The target is a bacterial DUF1818 domain-containing protein.

Target sequence: MERLIKSGVGWRIGWNPHAAEYKGLIGTDDWAIELTEAELNEFCRLLAQLADTMKQLTAELMDEEKIACEAESDLLWMEVEGYPHEYSLRFILNTGRCAEGKWNASAIPGLLQAARMLKVF

Starting minibinder: MITARISVSIEDGVIIAEVRITFDDDGRRQIIVLELPVLDPDDDDDDDDDLEWVRPRLIVIVDRDDDGETTLTIILLYPDGRTRIIRIRLQ

The two are predicted to dock like this:
């Protein structure tokens, strides 16, 4: 598979199969974090899980009701917070590199779509 | 199996309902926190300000259906008899 970078306002996500160790990239316009393949796959998986939870809560909650959803695995911790249709994302690597990042709500639809497309290929 | 721990608190007129889920099979953890403004049965009220007795009980039911999908049912039982049910399918 060839190198792939997807980006939009406030987000970017990438895959470089030719890199020796850090094949994945996530970030915003201002910063980026390199990830191993396993870390990138887990980032995409947990993001999709949390986004599906937020989507389901759209039908259950009123406009003034807020949600925070966290998910954690051995590799990383992830949290979405806000309203079902408008939420921010935060993550922390549980590995020794101790990296963390945050995306504003406006970045989430594009980031989520891109993350889902990366898993297909 | 799936283990759920729950808690309810009231802070500044907002019910904080927390559901902490552990999937014993693979060690995953998930936390869902809902921030629900206290419902005023009568918004003109001189209601007592003691929000503790408007505190709902939280019941969480975790079901696995025949297809192997897991559903989380969160039930809030209010002291005045009102009930609220929120259903989430877990992956």
């Amino acid at each position: 598979m060839e190198r792939l970078i997807k980006s939009g306002v406030g987000w970017r996500i990438g895959w470089n199969p030719h890199a020796a160790e850090y094949k994945g990239l996530i970030g915003t316009d201002d910063w980026a974090i390199e990830l191993t393949e396993a870390e990138l796959n887990e980032f995409c998986r947990l993001l999709a899980q949390l986004a599906d939870t937020m989507k389901q809560l759209t039908a259950e909650l009123m406009d003034e009701e807020k949600i925070a959803c966290e998910a954690e695995s051995d590799l990383l911790w992830m949290e979405v917070e806000g309203y079902p249709h408008e939420y921010s994302l935060r993550f922390i690597l549980n590995t020794g590199r101790c990296a963390e990042g945050k995306w504003n709500a406006s970045a989430i639809p594009g980031l989520l779509q891109a993350a889902r497309m990366l898993k297909v290929f | 199996m799936i283990t759920a721990r729950i808690s309810v608190s009231i802070e500044d007129g907002v019910i904080i309902a927390e559901v902490r889920i552990t999937f014993d099979d693979d060690g995953r953890r998930q936390i869902i926190v809902l921030e629900l403004p206290v419902l005023d049965p009568d918004d003109d009220d001189d209601d007592d300000d003691d929000l503790e007795w408007v505190r709902p009980r939280l019941i969480v039911i975790v079901d696995r259906d025949d297809d192997g999908e897991t559903t989380l049912t969160i039930i809030l039982l209010y002291p005045d008899g009102r009930t609220r049910i929120i259903r989430i399918r877990l992956q």

All structures and changes in binding described here come from computational prediction, not from laboratory measurement.

## Variant 1

Binder Arg29 goes to Val and Ile88 to Lys. Arg29, in strand 3, makes a backbone hydrogen bond and a salt bridge with target Glu72; Ile88, in strand 6, rests against target Leu57.

Predicted affinity falls sharply, and the model finds no reliable placement for the binder. Losing the salt bridge or putting a charge beside a leucine could each be responsible.

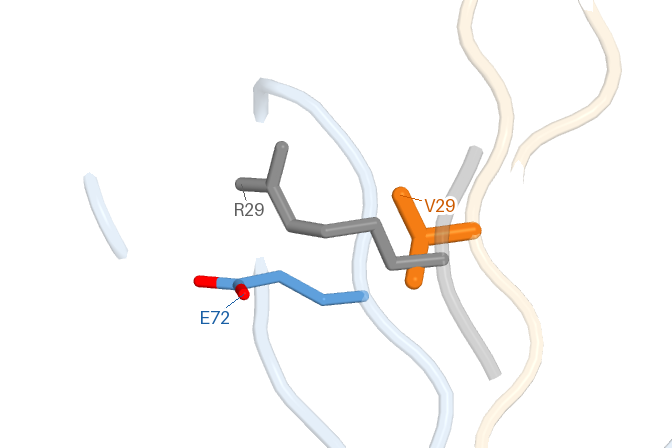
Arg29 to Val near target Glu72, overlaid on the earlier pose, with the old side chain gray, the new one orange and target residues blue. Only one of the repeated predictions is pictured each time, with dashes for its possible hydrogen bonds; a bond that most other predictions lack is treated as absent in the text.

## Variant 2

Binder Pro37, in strand 3, goes to Ala. The proline lies against target Glu64 and Glu65.

The modelled interaction gets stronger, and this variant becomes the incumbent. Ala37 forms a backbone hydrogen bond to Glu65, probably because it has the amide hydrogen that proline lacks. Elsewhere, binder Arg28 gains a hydrogen bond to target Gln49, and binder Glu35 is no longer close to the like charge of target Glu81.

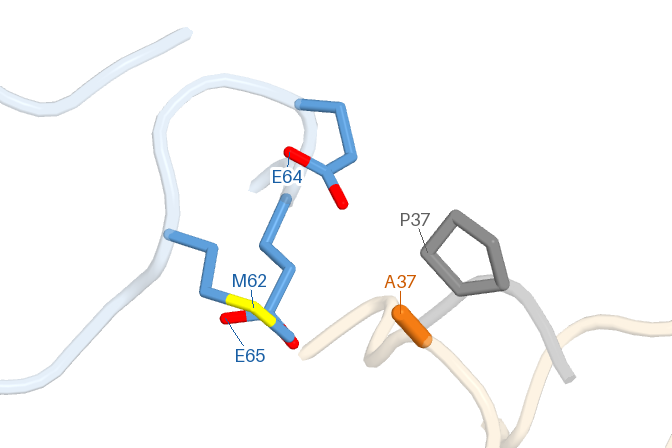
Pro37 to Ala, with target Met62, Glu64 and Glu65.

## Variant 3

Binder Leu36 goes to Arg and Arg87 to His. Leu36, in strand 3, contacts target Glu65, while Arg87, in strand 6, only grazes target Gln56 and Glu60.

This is a much poorer predicted binder, with no dependable pose. Leu36 has the closer contact, making its replacement the likelier cause, though the mutations are not separated.

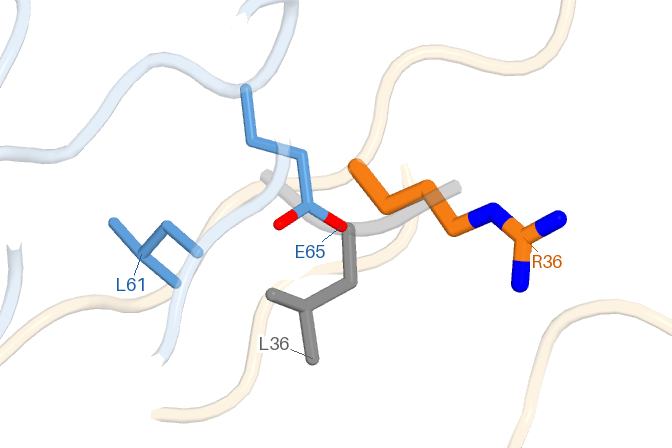
Leu36 to Arg, with target Leu61 and Glu65.

## Variant 4

Binder Glu35 goes to Asn. The glutamate pairs its backbone with target Lys66 and lies against that residue.

Predicted affinity is essentially unchanged, so the incumbent stays. Asn35 keeps both interactions and adds a hydrogen bond to the Lys66 backbone. The negative charge appears dispensable here.

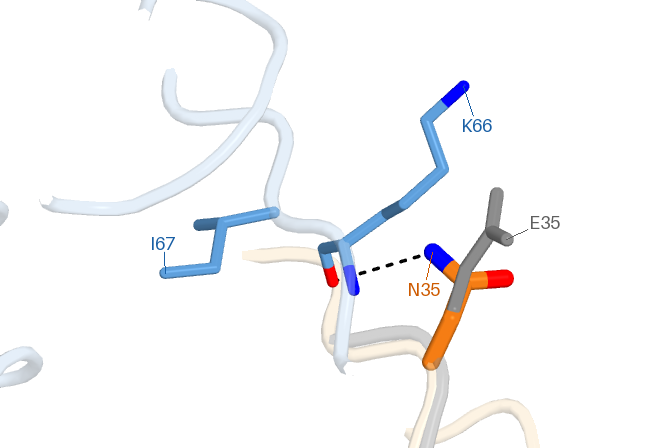
Glu35 to Asn, with target Lys66 and Ile67.

## Variant 5

Binder Ile86, in strand 6, goes to Arg. The isoleucine sits against target Glu60 and Leu61, at the end of a helix.

The variant comes out far behind in the prediction, and its position on the target is uncertain. Although arginine could in principle pair with Glu60, the site seems to need compact, nonpolar contact with Leu61.

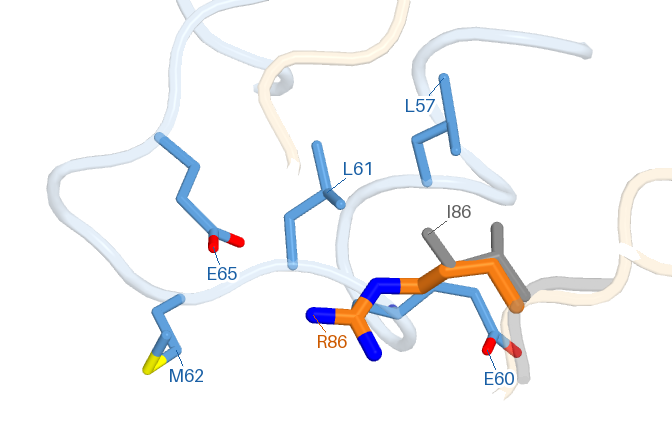
Ile86 to Arg, overlaid on the earlier pose, with target Leu57, Glu60, Leu61, Met62 and Glu65.

## Variant 6

Binder Val33 goes to Ile and Leu36 to His. Val33 pairs through its backbone with target Ala68, and Leu36 touches target Glu65.

The modelled interaction gets much weaker, leaving no trustworthy complex. Isoleucine is a modest change from valine, so suspicion again falls on losing Leu36, without proof.

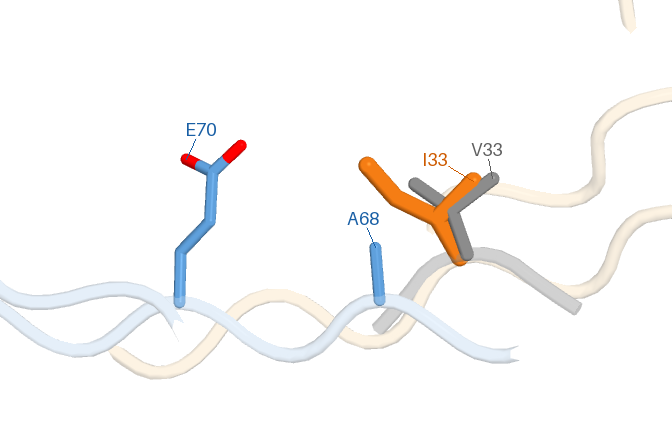
Val33 to Ile, with target Ala68 and Glu70.

## Variant 7

Binder Val33 goes to His and Arg87 to Thr. Val33 has its backbone bond to target Ala68; Arg87 is at the margin of target Gln56 and Glu60.

The result is a better predicted binder, and both mutations enter the incumbent. His33 keeps the backbone bond and also leans against Ala68, Thr87 remains peripheral, and binder Leu36 gains contact with target Leu61. The added packing may explain the gain, but neither mutation can be credited alone.

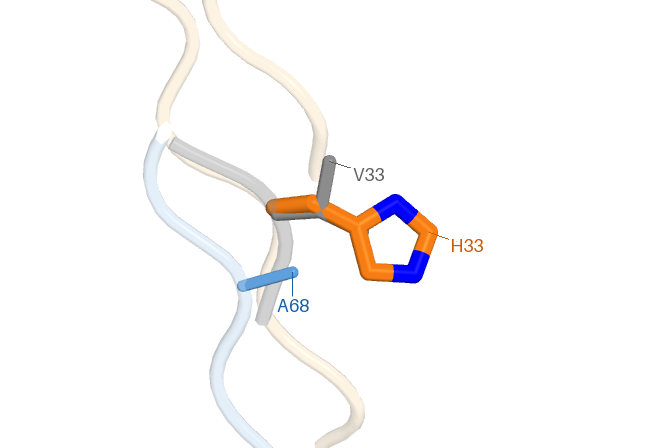
Val33 to His, with target Ala68.

## Variant 8

Binder Arg29 and Arg84 both go to Gln. Arg29 has its backbone bond and salt bridge with target Glu72. Arg84, in strand 6, hydrogen-bonds to the backbone of target Glu60 and forms a salt bridge with target Glu65.

Predicted affinity drops steeply, and no convincing pose emerges. Glutamine can donate hydrogen bonds but is neutral, which suggests that this acidic surface needs at least one of these positive charges.

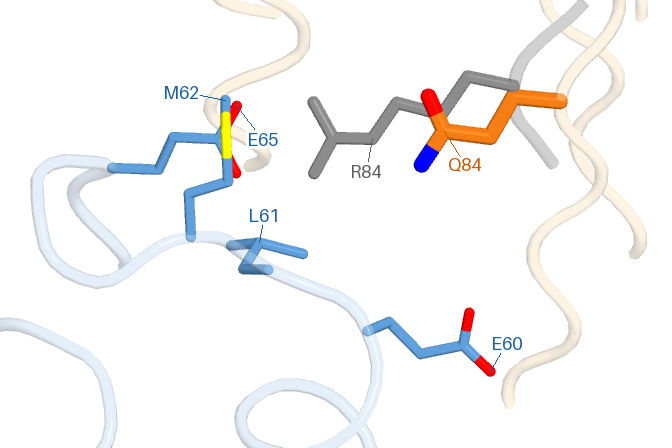
Arg84 to Gln, overlaid on the earlier pose, with target Glu60, Leu61, Met62 and Glu65.

## Variant 9

Binder Ile31 goes to Tyr and Leu34 to Met, both in strand 3. Ile31 contacts target Glu70 and pairs with its backbone; Leu34 touches target Leu57 and Ile67.

In the prediction, this variant falls far behind. Tyr31 preserves the Glu70 interactions, but Met34 retains only Ile67, and binder Leu36 loses target Leu61. Looser hydrophobic packing against the target helix is a plausible cause, though the tyrosine may contribute.

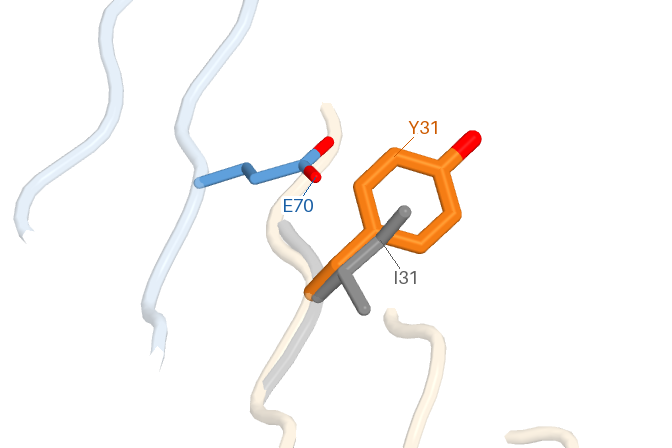
Ile31 to Tyr, with target Glu70.

## Variant 10

Binder His33 goes to Met and Ala37 to Tyr. His33 lies against target Ala68 and Ala37 against target Glu65, each with a backbone hydrogen bond to its partner.

The modelled interaction gets weaker. Both backbone bonds survive, and Tyr37 extends to target Met62 and Glu64, but Met33 gives up the packing against Ala68. That loss may outweigh the added contact, or the tyrosine may itself fit poorly.

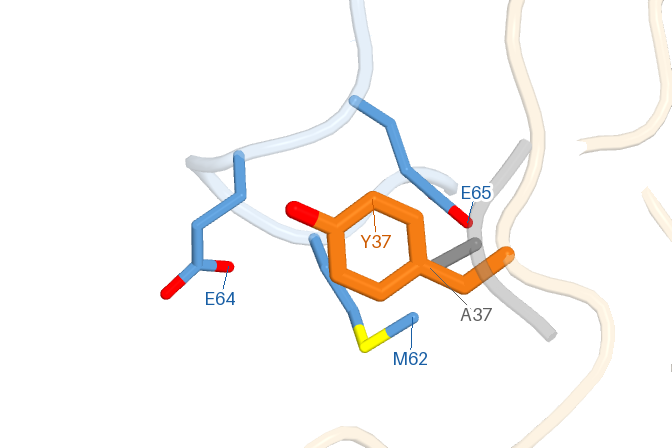
Ala37 to Tyr, with target Met62, Glu64 and Glu65.

## Variant 11

Binder Ala37 goes to Val. The alanine touches target Glu65 and bonds to it through the backbone.

The variant comes out level in the prediction and is not carried forward. Val37 keeps the bond and also reaches target Met62 and Glu64. The backbone bond seems to matter more here than extra contact with this loop.

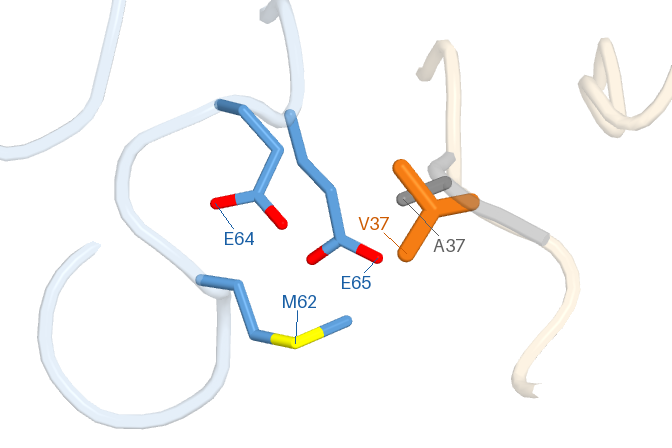
Ala37 to Val, with target Met62, Glu64 and Glu65.

## Variant 12

Binder His33 goes to Leu. The histidine rests against target Ala68, and their backbones are paired.

Predicted affinity falls. Leu33 keeps both interactions, while binder Leu36 loses contact with target Leu61. Histidine is thus preferred to leucine, perhaps through an effect on how the strand sits; the local contacts do not explain it.

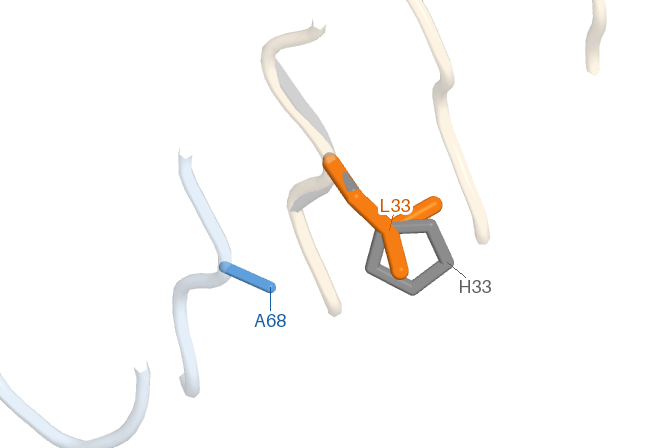
His33 to Leu, with target Ala68.

## Variant 13

Binder Glu35 goes to Gln and Ile88 to His. Glu35 contacts target Lys66 and pairs with its backbone; Ile88 lies against Gln56 and Leu57 of the target helix.

The pair makes a much poorer predicted binder. Gln35 behaves like the glutamate, whereas His88 leaves Leu57 and hydrogen-bonds to target Thr53 and Gln56. Other polar links appear, including a salt bridge from binder Asp26 to target Arg45, but binder Gln30, Leu34 and Leu36 lose target Ala71, Leu57 and Leu61, respectively. The polar gains apparently cannot replace that packing.

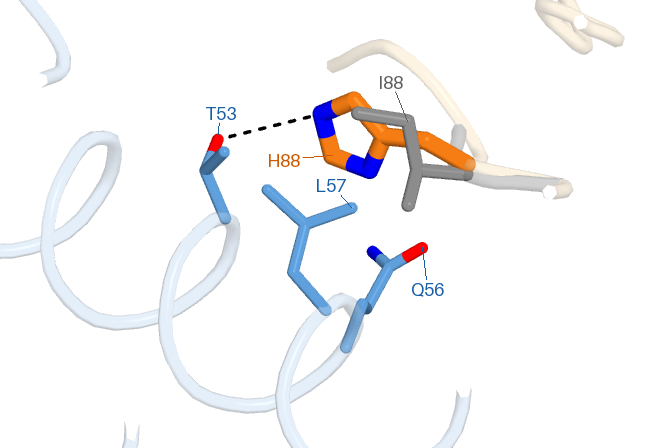
Ile88 to His, with target Thr53, Gln56 and Leu57.

## Variant 14

Binder Leu36 goes to Tyr. The leucine sits against target Leu61 and Glu65.

The modelled interaction weakens greatly, and the binder has no settled pose. This mutation alone is enough, suggesting a snug aliphatic site. That would also fit the variants carrying Arg or His here.

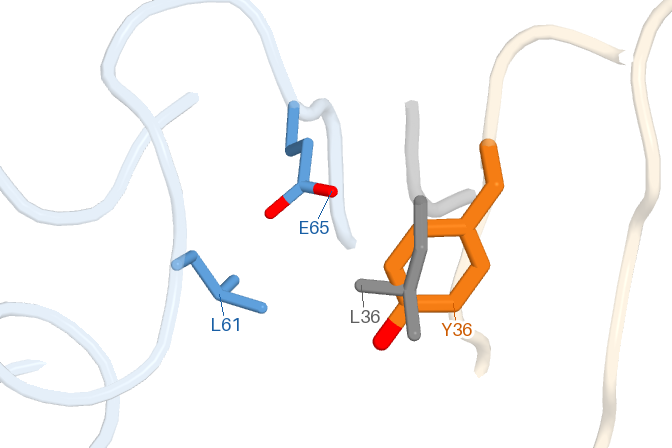
Leu36 to Tyr, with target Leu61 and Glu65.

## Variant 15

Binder Ile88 goes to His, this time alone. The isoleucine contacts target Gln56 and Leu57.

Predicted affinity falls a long way. His88 again hydrogen-bonds to target Thr53 and Gln56, and both it and binder Leu34 lose Leu57. Binder Gln30 trades contact with target Ala71 for a hydrogen bond to Thr53. The histidine is therefore sufficient to account for the outcome of variant 13, probably by disrupting the hydrophobic cluster around Leu57.

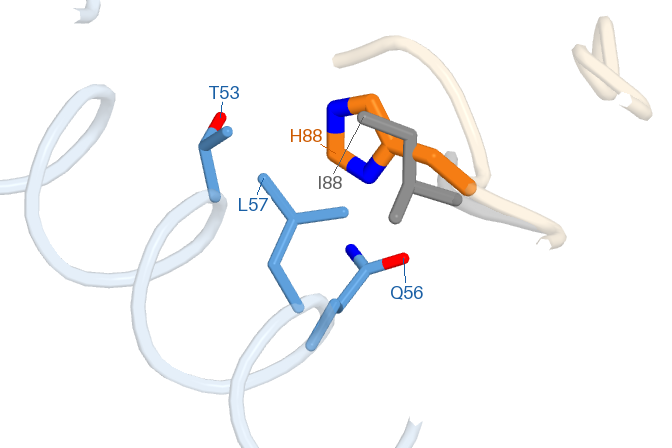
Ile88 to His, with target Thr53, Gln56 and Leu57.

## Variant 16

Binder Arg28 goes to Leu and Ile88 to Val. Arg28, in strand 3, sits near the like charge of target Arg45; Ile88 touches target Gln56 and Leu57.

This variant comes out ahead in the prediction and becomes the incumbent. Leu28 only brushes target Leu46, Gln49, Ala71 and Glu72. Val88 keeps Gln56 and Leu57 and adds target Thr53, while binder Gln91 loses target Gln49. Relief of charge repulsion, a closer fit against the helix, or both could explain the gain.

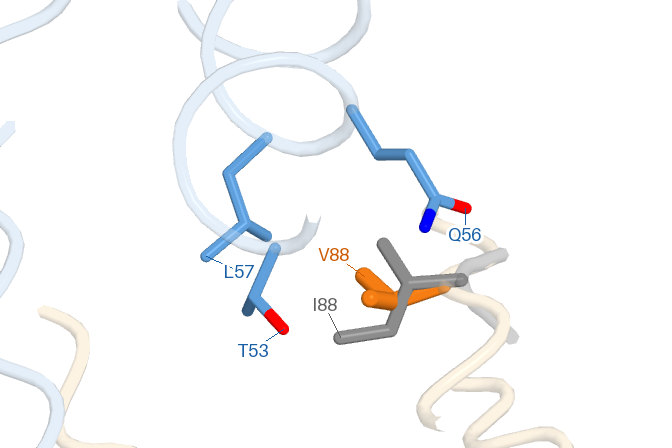
Ile88 to Val, with target Thr53, Gln56 and Leu57.

## Variant 17

Binder Pro41 goes to Leu and Arg84 to Tyr. Pro41, in a loop, has no consistent target contact; Arg84 bonds to the backbone of target Glu60 and forms a salt bridge with target Glu65.

Predicted binding is far weaker, with no reliable arrangement of the chains. Tyrosine cannot keep the salt bridge, which is the likelier cause, although removing the proline could also alter the loop.

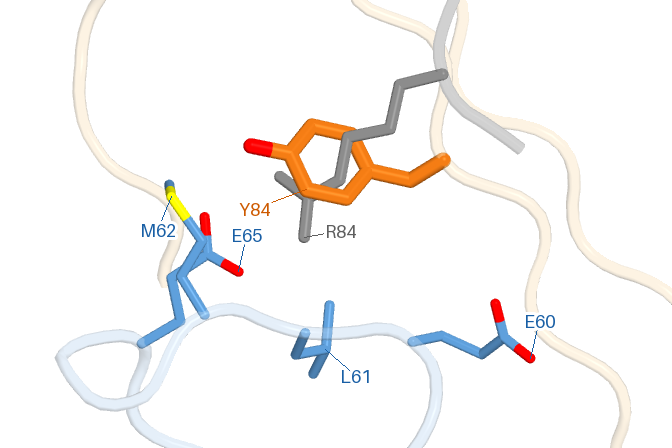
Arg84 to Tyr, with target Glu60, Leu61, Met62 and Glu65.

## What the predictions favor

The best design is variant 16, a far better predicted binder than the start, with a confidently modelled interface. It carries Arg28 to Leu, Val33 to His, Pro37 to Ala, Arg87 to Thr and Ile88 to Val.

Final sequence: MITARISVSIEDGVIIAEVRITFDDDGLRQIIHLELAVLDPDDDDDDDDDLEWVRPRLIVIVDRDDDGETTLTIILLYPDGRTRIITVRLQ

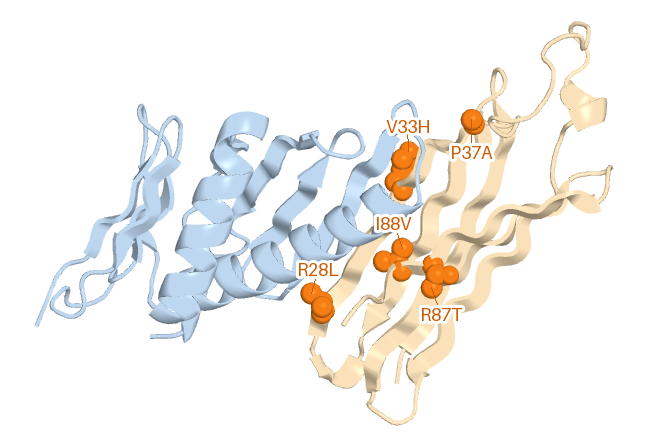
The final complex, with the target pale blue, the binder pale orange and side chains that differ from the start as orange spheres.

The predictions favor a binder strand that pairs with the target's strand: binder positions 29, 31, 33 and 35 bond through the backbone to target Glu72, Glu70, Ala68 and Lys66, and position 37 continues to Glu65. Ala or Val serves at 37, Glu or Asn at 35, and His does better than Leu at 33.

Beside this pairing, they favor aliphatic side chains against target Leu57, Leu61 and Ile67: binder Leu34, Leu36, Ile86 and Val or Ile at 88. Binder Arg29 and Arg84, which pair with target Glu72 and Glu65, look worth keeping, although neither is mutated alone. A neutral residue at binder position 28 may help by avoiding target Arg45.

They disfavor proline at binder position 37, charged or aromatic residues at 36, 86 and 88, and new hydrogen bonds gained at the expense of hydrophobic packing.